# Minibinder mutants against a muconolactone isomerase domain-containing protein

The target was a bacterial muconolactone isomerase domain-containing protein.

Target sequence: MQFLTLTRRQTDSFAGAEFAARMDEEVEQARALYGQGFIRQIWHRCDVEGACILIEADCEANVREKLNTLPLFQAGMLDVSIIPLKPYAGFSAQRAPERVAATRRVSRA

Starting binder sequence: SKKEIREEIEYNKSQIFDLLDEWYVYYVKNRGNPGGEFNARKASFKSKLAAHDKKIAELLALL

This is the structural model for those sequences.
């Protein structure tokens, strides 16, 4: 199951130095989570100071558990939103059953 | 004006973000080769970032 995690750095509550103190460990742990297949992709956001993270996990509890191994999450320095995802139905690999295409043909009435 | 003070705060936060991104790029390239230059670059990054933190604190005191 996939999740989209949006983070925003709480820059009103924490100084730049507090982020800097945790950056190297944050990078190393993010790389480890990527290698485990937990993080599928991560981007820096252009709208706010934060990240967008595509996550592979069984449930939201597992998402939160593994994200809390990251220093910035552990320290409560982020606003975090976790959005569960499902496949886009318009990209289905199989066609709908013909029963939908066999809707009544109005030959008469 | 208070509008100008808030704009300057946001500029300094933007500079912190740019410094953090620059450090990420440098760190990733150099994490396997710690030494004098690595430590000097990290100290320079932290010093520049601290100047922005100080400026933001000064500006917040004016609001």
């Amino acid at each position: 199951m996939q999740f989209l995690t949006l983070t925003r750095r709480q820059t009103d509550s924490f100084a730049g130095a507090e982020f800097a103190a945790r950056m190297d460990e944050e990078v190393e742990q993010a790389r480890a989570l990527y290698g485990q297949g937990f993080i599928r992709q991560i981007w820096h956001r252009c709208d706010v100071e934060g990240a967008c993270i595509l996550i592979e996990a069984d449930c939201e509890a597992n998402v939160r558990e593994k994200l809390n191994t990251l220093p910035l999450f552990q320290a409560g320095m982020l606003d975090v939103s976790i959005i569960p995802l499902k496949p886009y139905a318009g990209f289905s690999a199989q066609r709908a059953p013909e029963r939908v295409a066999a809707t009544r043909r109005v030959s008469r009435a | 004006s208070k509008k100008e003070i808030r704009e300057e705060i946001e500029y300094n936060k933007s500079q912190i973000f740019d410094l953090l991104d620059e450090w990420y790029v440098y760190y990733v390239k150099n994490r396997g080769n710690p030494g004098g230059e690595f430590n000097a670059r990290k100290a320079s990054f932290k010093s520049k970032l601290a100047a922005h933190d100080k400026k933001i604190a000064e500006l917040l005191a004016l609001l």

All structures and binding effects described here were predicted by computation, and none was measured.

## Phe17→Lys

Phe17, on helix 1 of the binder, lay against target Glu49. With Lys in its place, predicted affinity fell far below that of the reference (the best design so far, here the starting binder). The mutant could not be placed reliably on the target, so its contacts offered no explanation. One possibility was that nearby target Arg9 repelled the new positive charge, outweighing any attraction to Glu49.

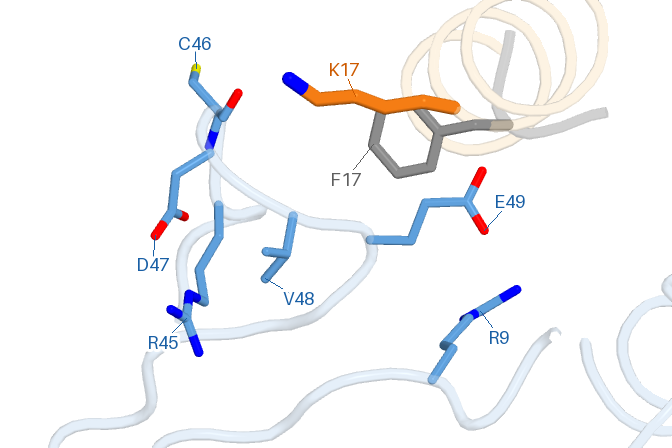
Phe17→Lys near target Arg9 and Glu49, with the old side chain in gray, the new one in orange and target residues in blue. Dashes in these pictures mark polar contacts in a single prediction; the text counts only contacts that most of the models share.

## Leu20→Lys

Binder Leu20, on helix 1, sat against target Phe19, Ala20 and Met23. Changing it to Lys greatly reduced predicted target engagement relative to the reference. No dependable binding geometry emerged. These target side chains are nonpolar, so they probably could not compensate a charged amine for the water it would lose on burial.

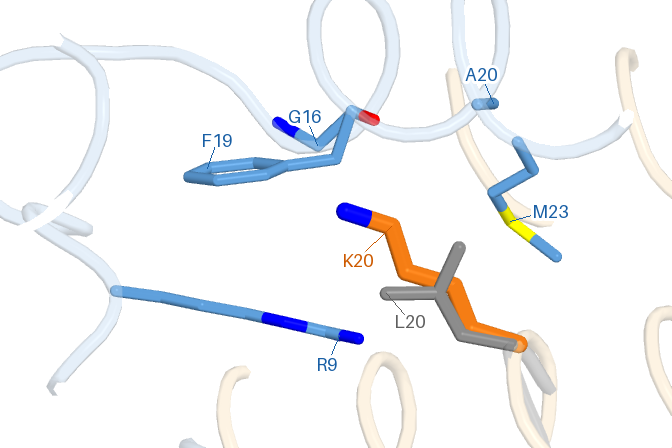
Leu20→Lys, superimposed on the reference pose, beside target Phe19, Ala20 and Met23.

## Lys13→Leu

On binder helix 1, Lys13 touched Thr11 and formed a salt bridge with Asp12, both in a target loop. The Leu mutant had far lower computed affinity than the reference, and its position on the target was uncertain. Leu can mimic the hydrocarbon stem of Lys but cannot pair with a carboxylate, which suggested that the charged tip mattered.

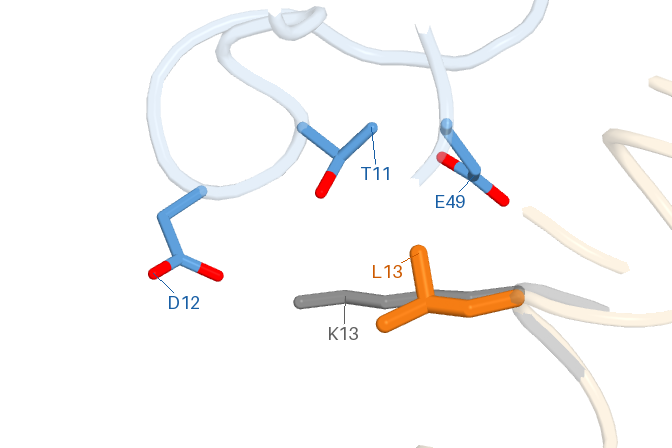
Lys13→Leu, overlaid on the reference pose, with target Thr11, Asp12 and Glu49.

## Leu20→Val

This mutation shortened binder Leu20, the partner of target Phe19, Ala20 and Met23, while keeping it nonpolar. It made predicted binding much weaker than in the reference, with no well-defined complex. Hydrophobicity alone was apparently insufficient. Val reaches less far and is less suited to a helix, so it may have left the patch poorly covered.

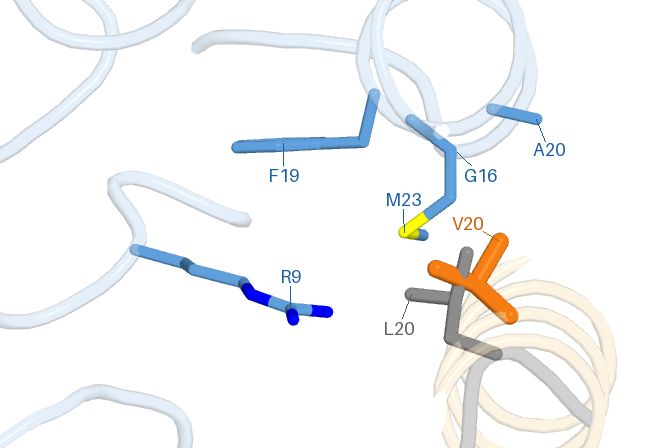
Leu20→Val facing target Phe19, Ala20 and Met23.

## Leu60→Arg

Leu60, near the end of binder helix 2, had no consistent contact with the target. According to the model, replacing it with Arg likely enhanced binding by a large margin over the reference. Arg60 formed a salt bridge with target Asp12, and binder Lys13 gained a hydrogen bond to target Thr11. The long cationic side chain probably helped by reaching an acidic group that Leu could not engage. This mutant became the reference.

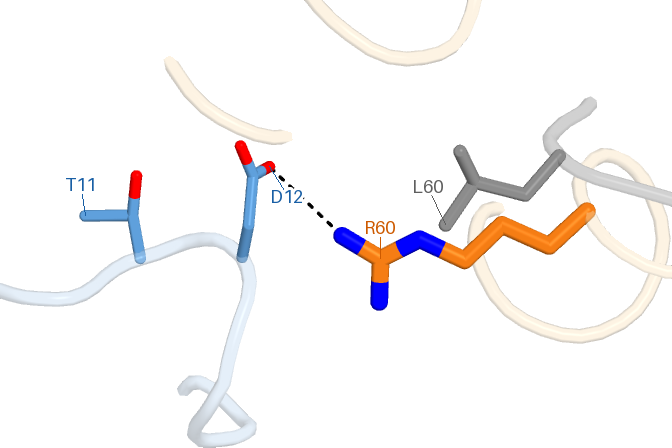
Leu60→Arg alongside target Thr11 and Asp12.

## Asp53→Leu

Asp53, on binder helix 2, rested against target Ala15 and Gly16 and hydrogen-bonded to the backbone of Gly16 and Ala17. Introducing Leu sharply lowered predicted affinity relative to the new reference and left the binding mode unresolved. Gly16 and Ala17 begin a target helix, where backbone NH groups lack helical partners. Asp probably capped these groups, which a hydrocarbon side chain cannot do.

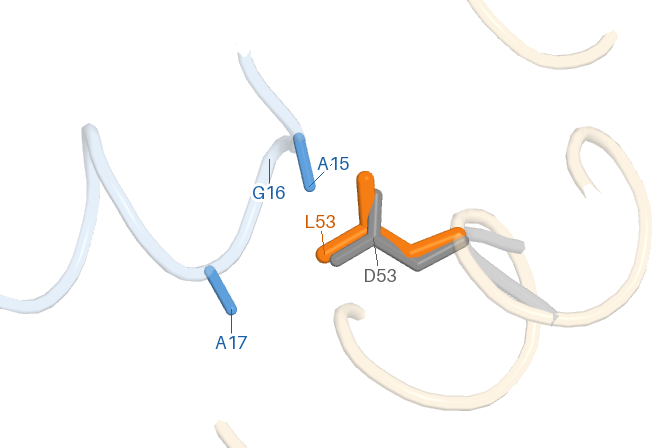
Asp53→Leu, superimposed on the reference pose, next to target Ala15, Gly16 and Ala17.

## Lys13→Val

In the reference, binder Lys13 now both touched and hydrogen-bonded to target Thr11 while pairing with Asp12. With Val at this position, predicted affinity was diminished. Val13 still lay against Thr11, but the hydrogen bond and salt bridge were gone, and their loss was the likely cause.

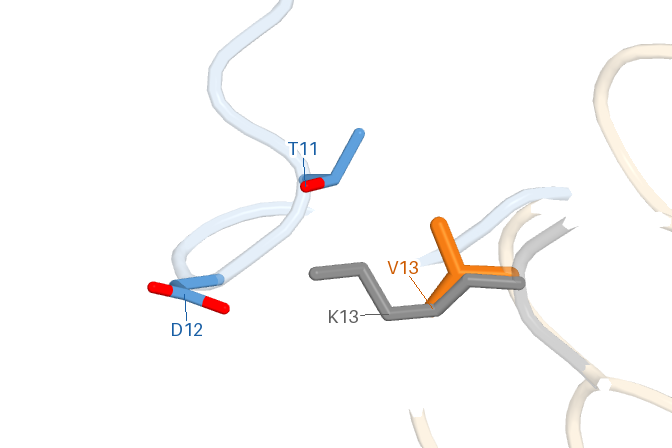
Lys13→Val beside target Thr11 and Asp12.

## Asp53→Ser

Here a small polar residue replaced binder Asp53, which contacted target Ala15 and bonded to the backbone of Gly16 and Ala17. Modelled target engagement was greatly reduced relative to the reference, and no trustworthy arrangement of the complex was found. Together with the Leu result, this suggested a need for the carboxylate itself, since Ser can accept a hydrogen bond but is shorter and uncharged.

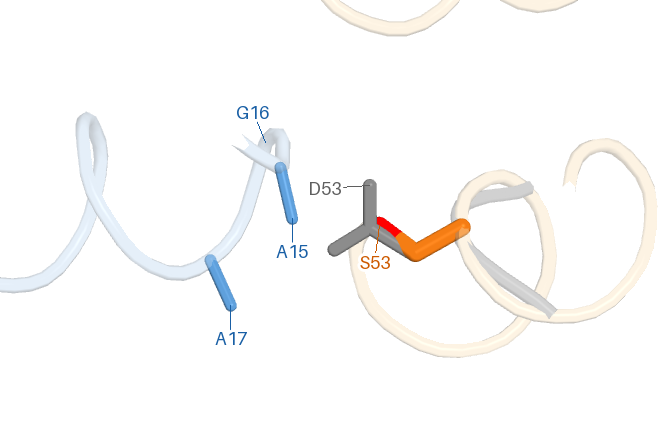
Asp53→Ser, overlaid on the reference pose, with target Ala15, Gly16 and Ala17.

## Lys13→Phe

An aromatic ring replaced binder Lys13, the polar partner of target Thr11 and Asp12. This mutant's predicted affinity was far lower than that of the reference. Phe13 kept only the packing against Thr11. Further along the helix, binder Tyr24 lost contact with target Met23, as did binder Tyr27 with target Val27.

Binder Glu10 no longer sat near the like-charged target Asp12, but any relief was evidently too small to compensate. Like Leu and Val, Phe could not form the salt bridge, and its bulk may also have shifted helix 1.

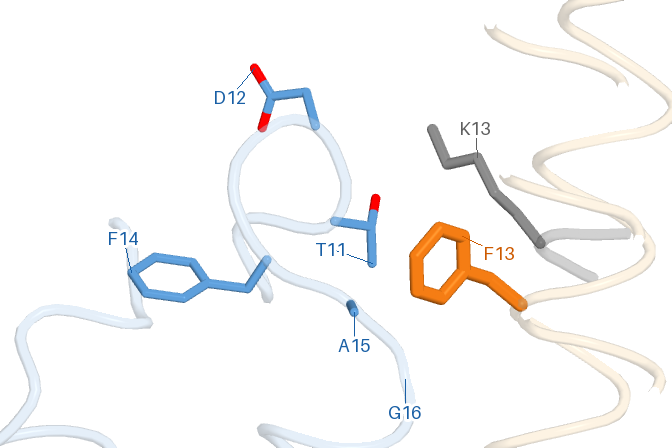
Lys13→Phe near target Thr11, Asp12, Phe14, Ala15 and Gly16.

## Tyr24→Glu

Tyr24, on binder helix 1, lay against target Met23, Val27 and His44. Mutating it to Glu made predicted binding stronger than in the reference. Glu24 gave up the Met23 contact, stayed against Val27 and hydrogen-bonded to His44, on a target strand. A polar partner probably suited the imidazole better than ring packing did. The mutation was carried forward with Arg60 in the new reference.

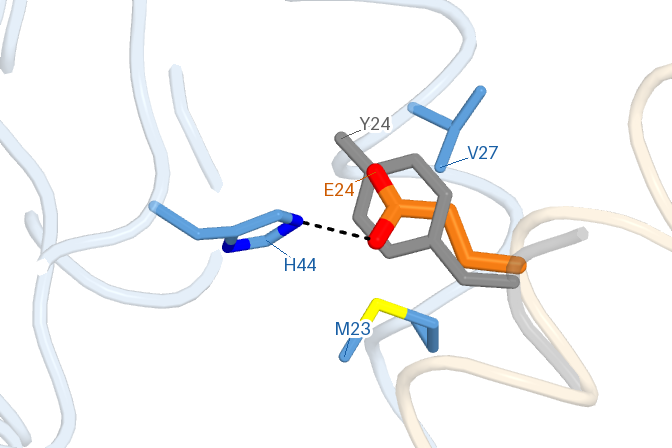
Tyr24→Glu among target Met23, Val27 and His44.

## Leu49→Val

Leu49, on binder helix 2, covered target Gly16, Ala17 and Ala20. The model indicated that Val likely had little effect on binding, and the reference was kept. Val49 touched only Gly16, which suggested that this position's contacts with Ala17 and Ala20 contributed little.

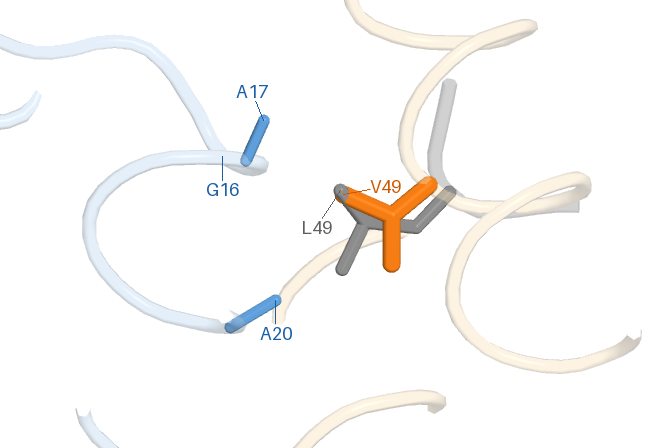
Leu49→Val opposite target Gly16, Ala17 and Ala20.

## Phe17→Tyr

In the current reference, binder Phe17 contacted target Arg9, Thr11, Phe19 and Glu49. Introducing Tyr kept predicted affinity about the same, and the mutation was not adopted. Tyr17 remained against Arg9, Thr11 and Glu49 but no longer touched Phe19. These largely polar surroundings appeared to accommodate the hydroxyl without benefiting from it.

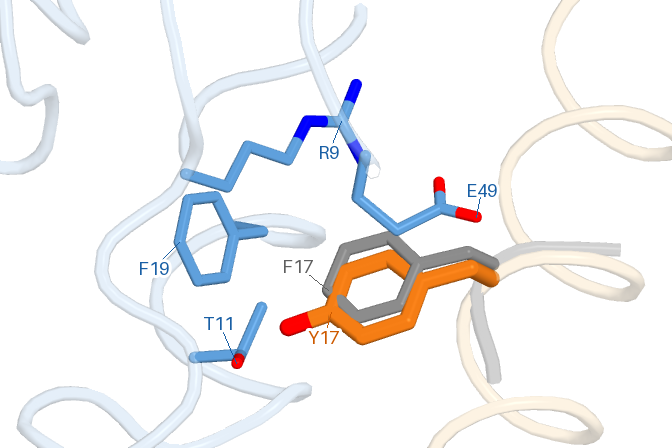
Phe17→Tyr with target Arg9, Thr11, Phe19 and Glu49.

## Leu49→Arg

A long, charged side chain replaced binder Leu49 over target Gly16, Ala17 and Ala20. Computed affinity was greatly diminished versus the reference, and the mutant had no reliable placement from which to read contacts. A positive charge may have been unfavorable at the start of the target helix, which carries a partial positive charge of its own.

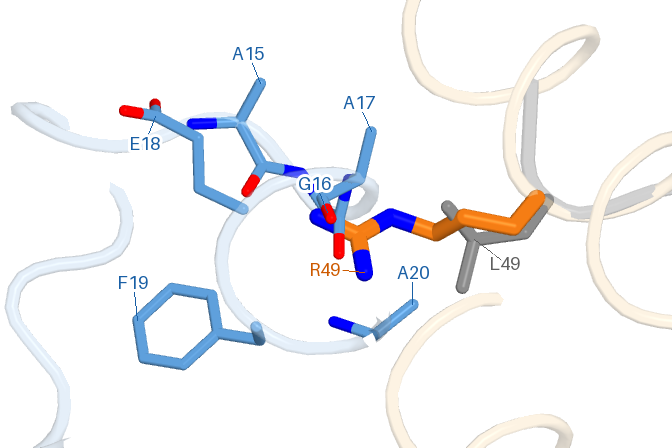
Leu49→Arg, superimposed on the reference pose, along target residues Ala15 to Ala20.

## Trp23→Lys

Trp23, on binder helix 1, leaned on target Met23 and hydrogen-bonded to target Asp24. The predicted effect of Lys was a large reduction in target engagement relative to the reference. The bound geometry was uncertain. Although Lys could in principle pair with Asp24, it probably could not replace an indole that combined a broad packing surface with a rigidly held hydrogen-bond donor.

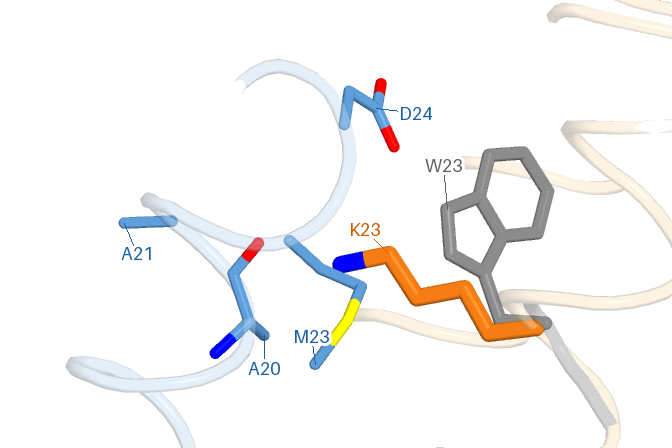
Trp23→Lys, overlaid on the reference pose, near target Met23 and Asp24.

## Leu49→Tyr

Binder Leu49, lying across target Gly16, Ala17 and Ala20, was next changed to Tyr. The mutant's expected affinity was similar to that of the reference, which was retained. Tyr49 touched only Ala20. Binder Leu20 lost contact with target Phe19 and binder Phe45 with target Ala20, while binder Arg31 gained packing against target Glu28. The interface seemed to adjust around the ring, so size alone was unlikely to explain the Arg49 result.

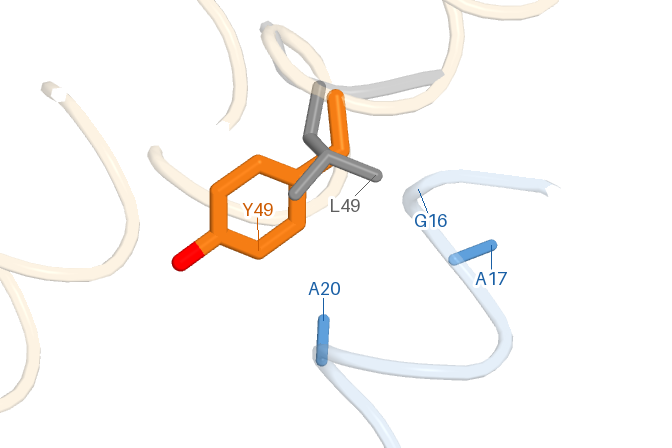
Leu49→Tyr beside target Gly16, Ala17 and Ala20.

## Glu24→Gln

This mutation removed the charge from binder Glu24, which touched target Val27 and hydrogen-bonded to His44. It made no appreciable difference to predicted binding, and Glu stayed in the reference. Gln24 preserved those interactions and added contact with target Met23, while binder Arg31 settled against target Glu28. The advantage over Tyr therefore probably came from hydrogen bonding to His44 rather than from negative charge.

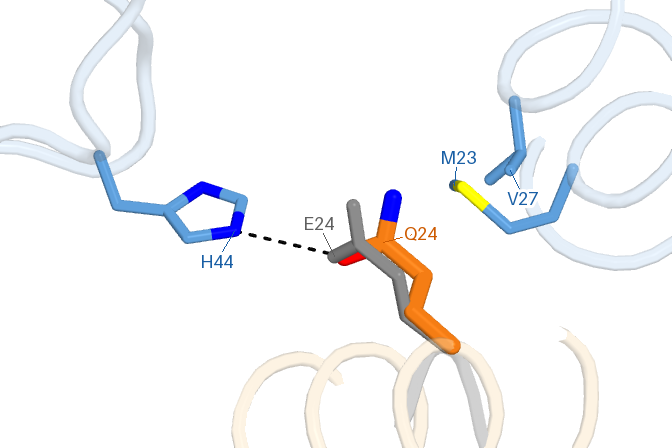
Glu24→Gln with target Met23, Val27 and His44.

## Arg60→Lys

Binder Arg60 formed a salt bridge with target Asp12 and, in this reference, a hydrogen bond to the backbone of Thr11. Judging from the model, Lys likely left binding about unchanged, so Arg was kept. Lys60 instead hydrogen-bonded to the backbone of Asp12. The salt bridge thus seemed dispensable when a long, basic side chain could reach this loop in another way.

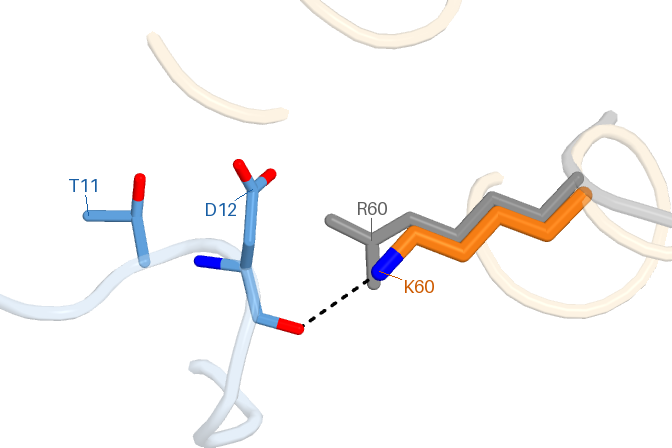
Arg60→Lys next to target Thr11 and Asp12.

## Asp21→Asn

Asp21, on binder helix 1, only grazed target His44. Introducing Asn held predicted affinity near the reference level, and the mutation was not carried forward. Asn21 packed against His44 and hydrogen-bonded to it, while binder Phe17 lost contact with target Thr11. The changes may have offset each other, or the new bond may have added little because binder Glu24 already engaged His44.

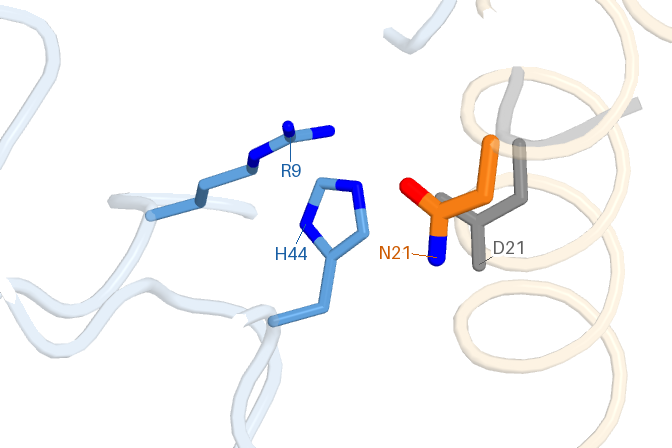
Asp21→Asn near target Arg9 and His44.

## Phe17→Glu

An acidic side chain replaced binder Phe17 amid target Arg9, Thr11, Phe19 and Glu49. Predicted affinity was roughly retained, and the reference did not change. Glu17 formed a salt bridge with Arg9 but also lay against the like-charged Glu49, and binder Glu24 lost contact with target Val27.

The salt bridge plausibly balanced the repulsion and lost packing. This fitted the idea that Arg9 disfavored Lys17, although that mutation had been tested in the starting binder.

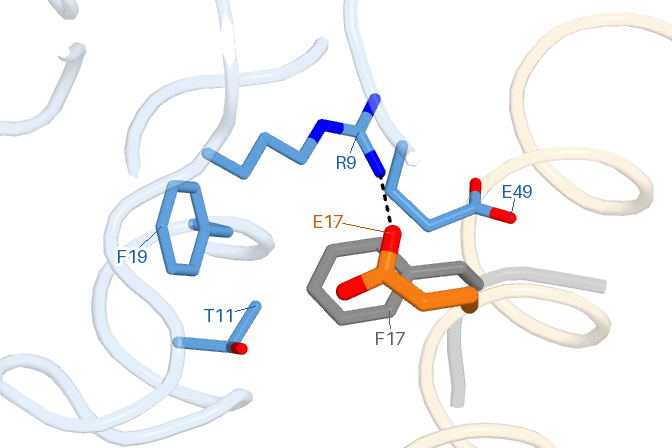
Phe17→Glu among target Arg9, Thr11, Phe19 and Glu49.

## Tyr24→Glu/Leu60→Arg

The best design overall carried Tyr24→Glu/Leu60→Arg. Its predicted binding was far better than that of the starting binder, and its interface was modelled with confidence.

Final binder sequence: SKKEIREEIEYNKSQIFDLLDEWEVYYVKNRGNPGGEFNARKASFKSKLAAHDKKIAELRALL

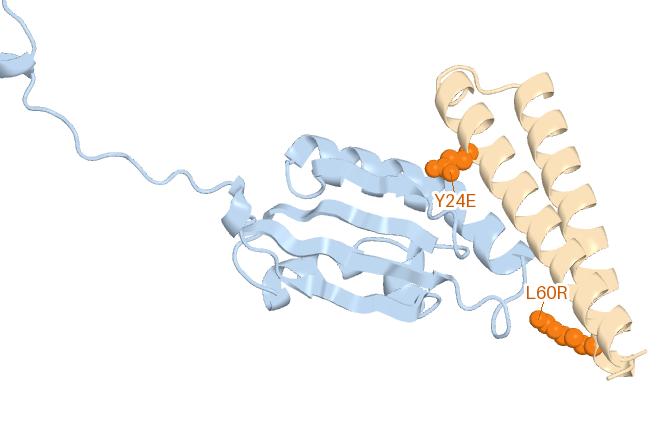
The whole final complex, with the target in pale blue, the binder in pale orange and the side chains introduced by Tyr24→Glu/Leu60→Arg as orange spheres.

## What the predictions favored for this target

Against the target helix, the predictions favored well-fitted hydrophobic side chains: binder Leu20 on Phe19, Ala20 and Met23, and binder Trp23 on Met23 with a hydrogen bond to Asp24. Around these, they favored specific polar partners. Binder Asp53 met the backbone at the start of that helix, Lys13 and either Arg or Lys at position 60 engaged the target's Thr11–Asp12 loop, and Glu or Gln at position 24 hydrogen-bonded to target His44.

Other binder positions were more permissive. Phe, Tyr and Glu were comparable at 17, as were Asp and Asn at 21 and Leu, Val and Tyr at 49. Binder Ile16, Tyr27, Arg31, Lys42 and Phe45 also contacted the target but were not mutated, so their importance remained untested.

The predictions argued against nonpolar replacements for binder Lys13, removing the carboxylate at 53 and shortening Leu20 to Val. They also disfavored Lys at 17, 20 or 23 and Arg at 49. Among the positions tested, positive charge was favored only where it could reach the loop around target Asp12.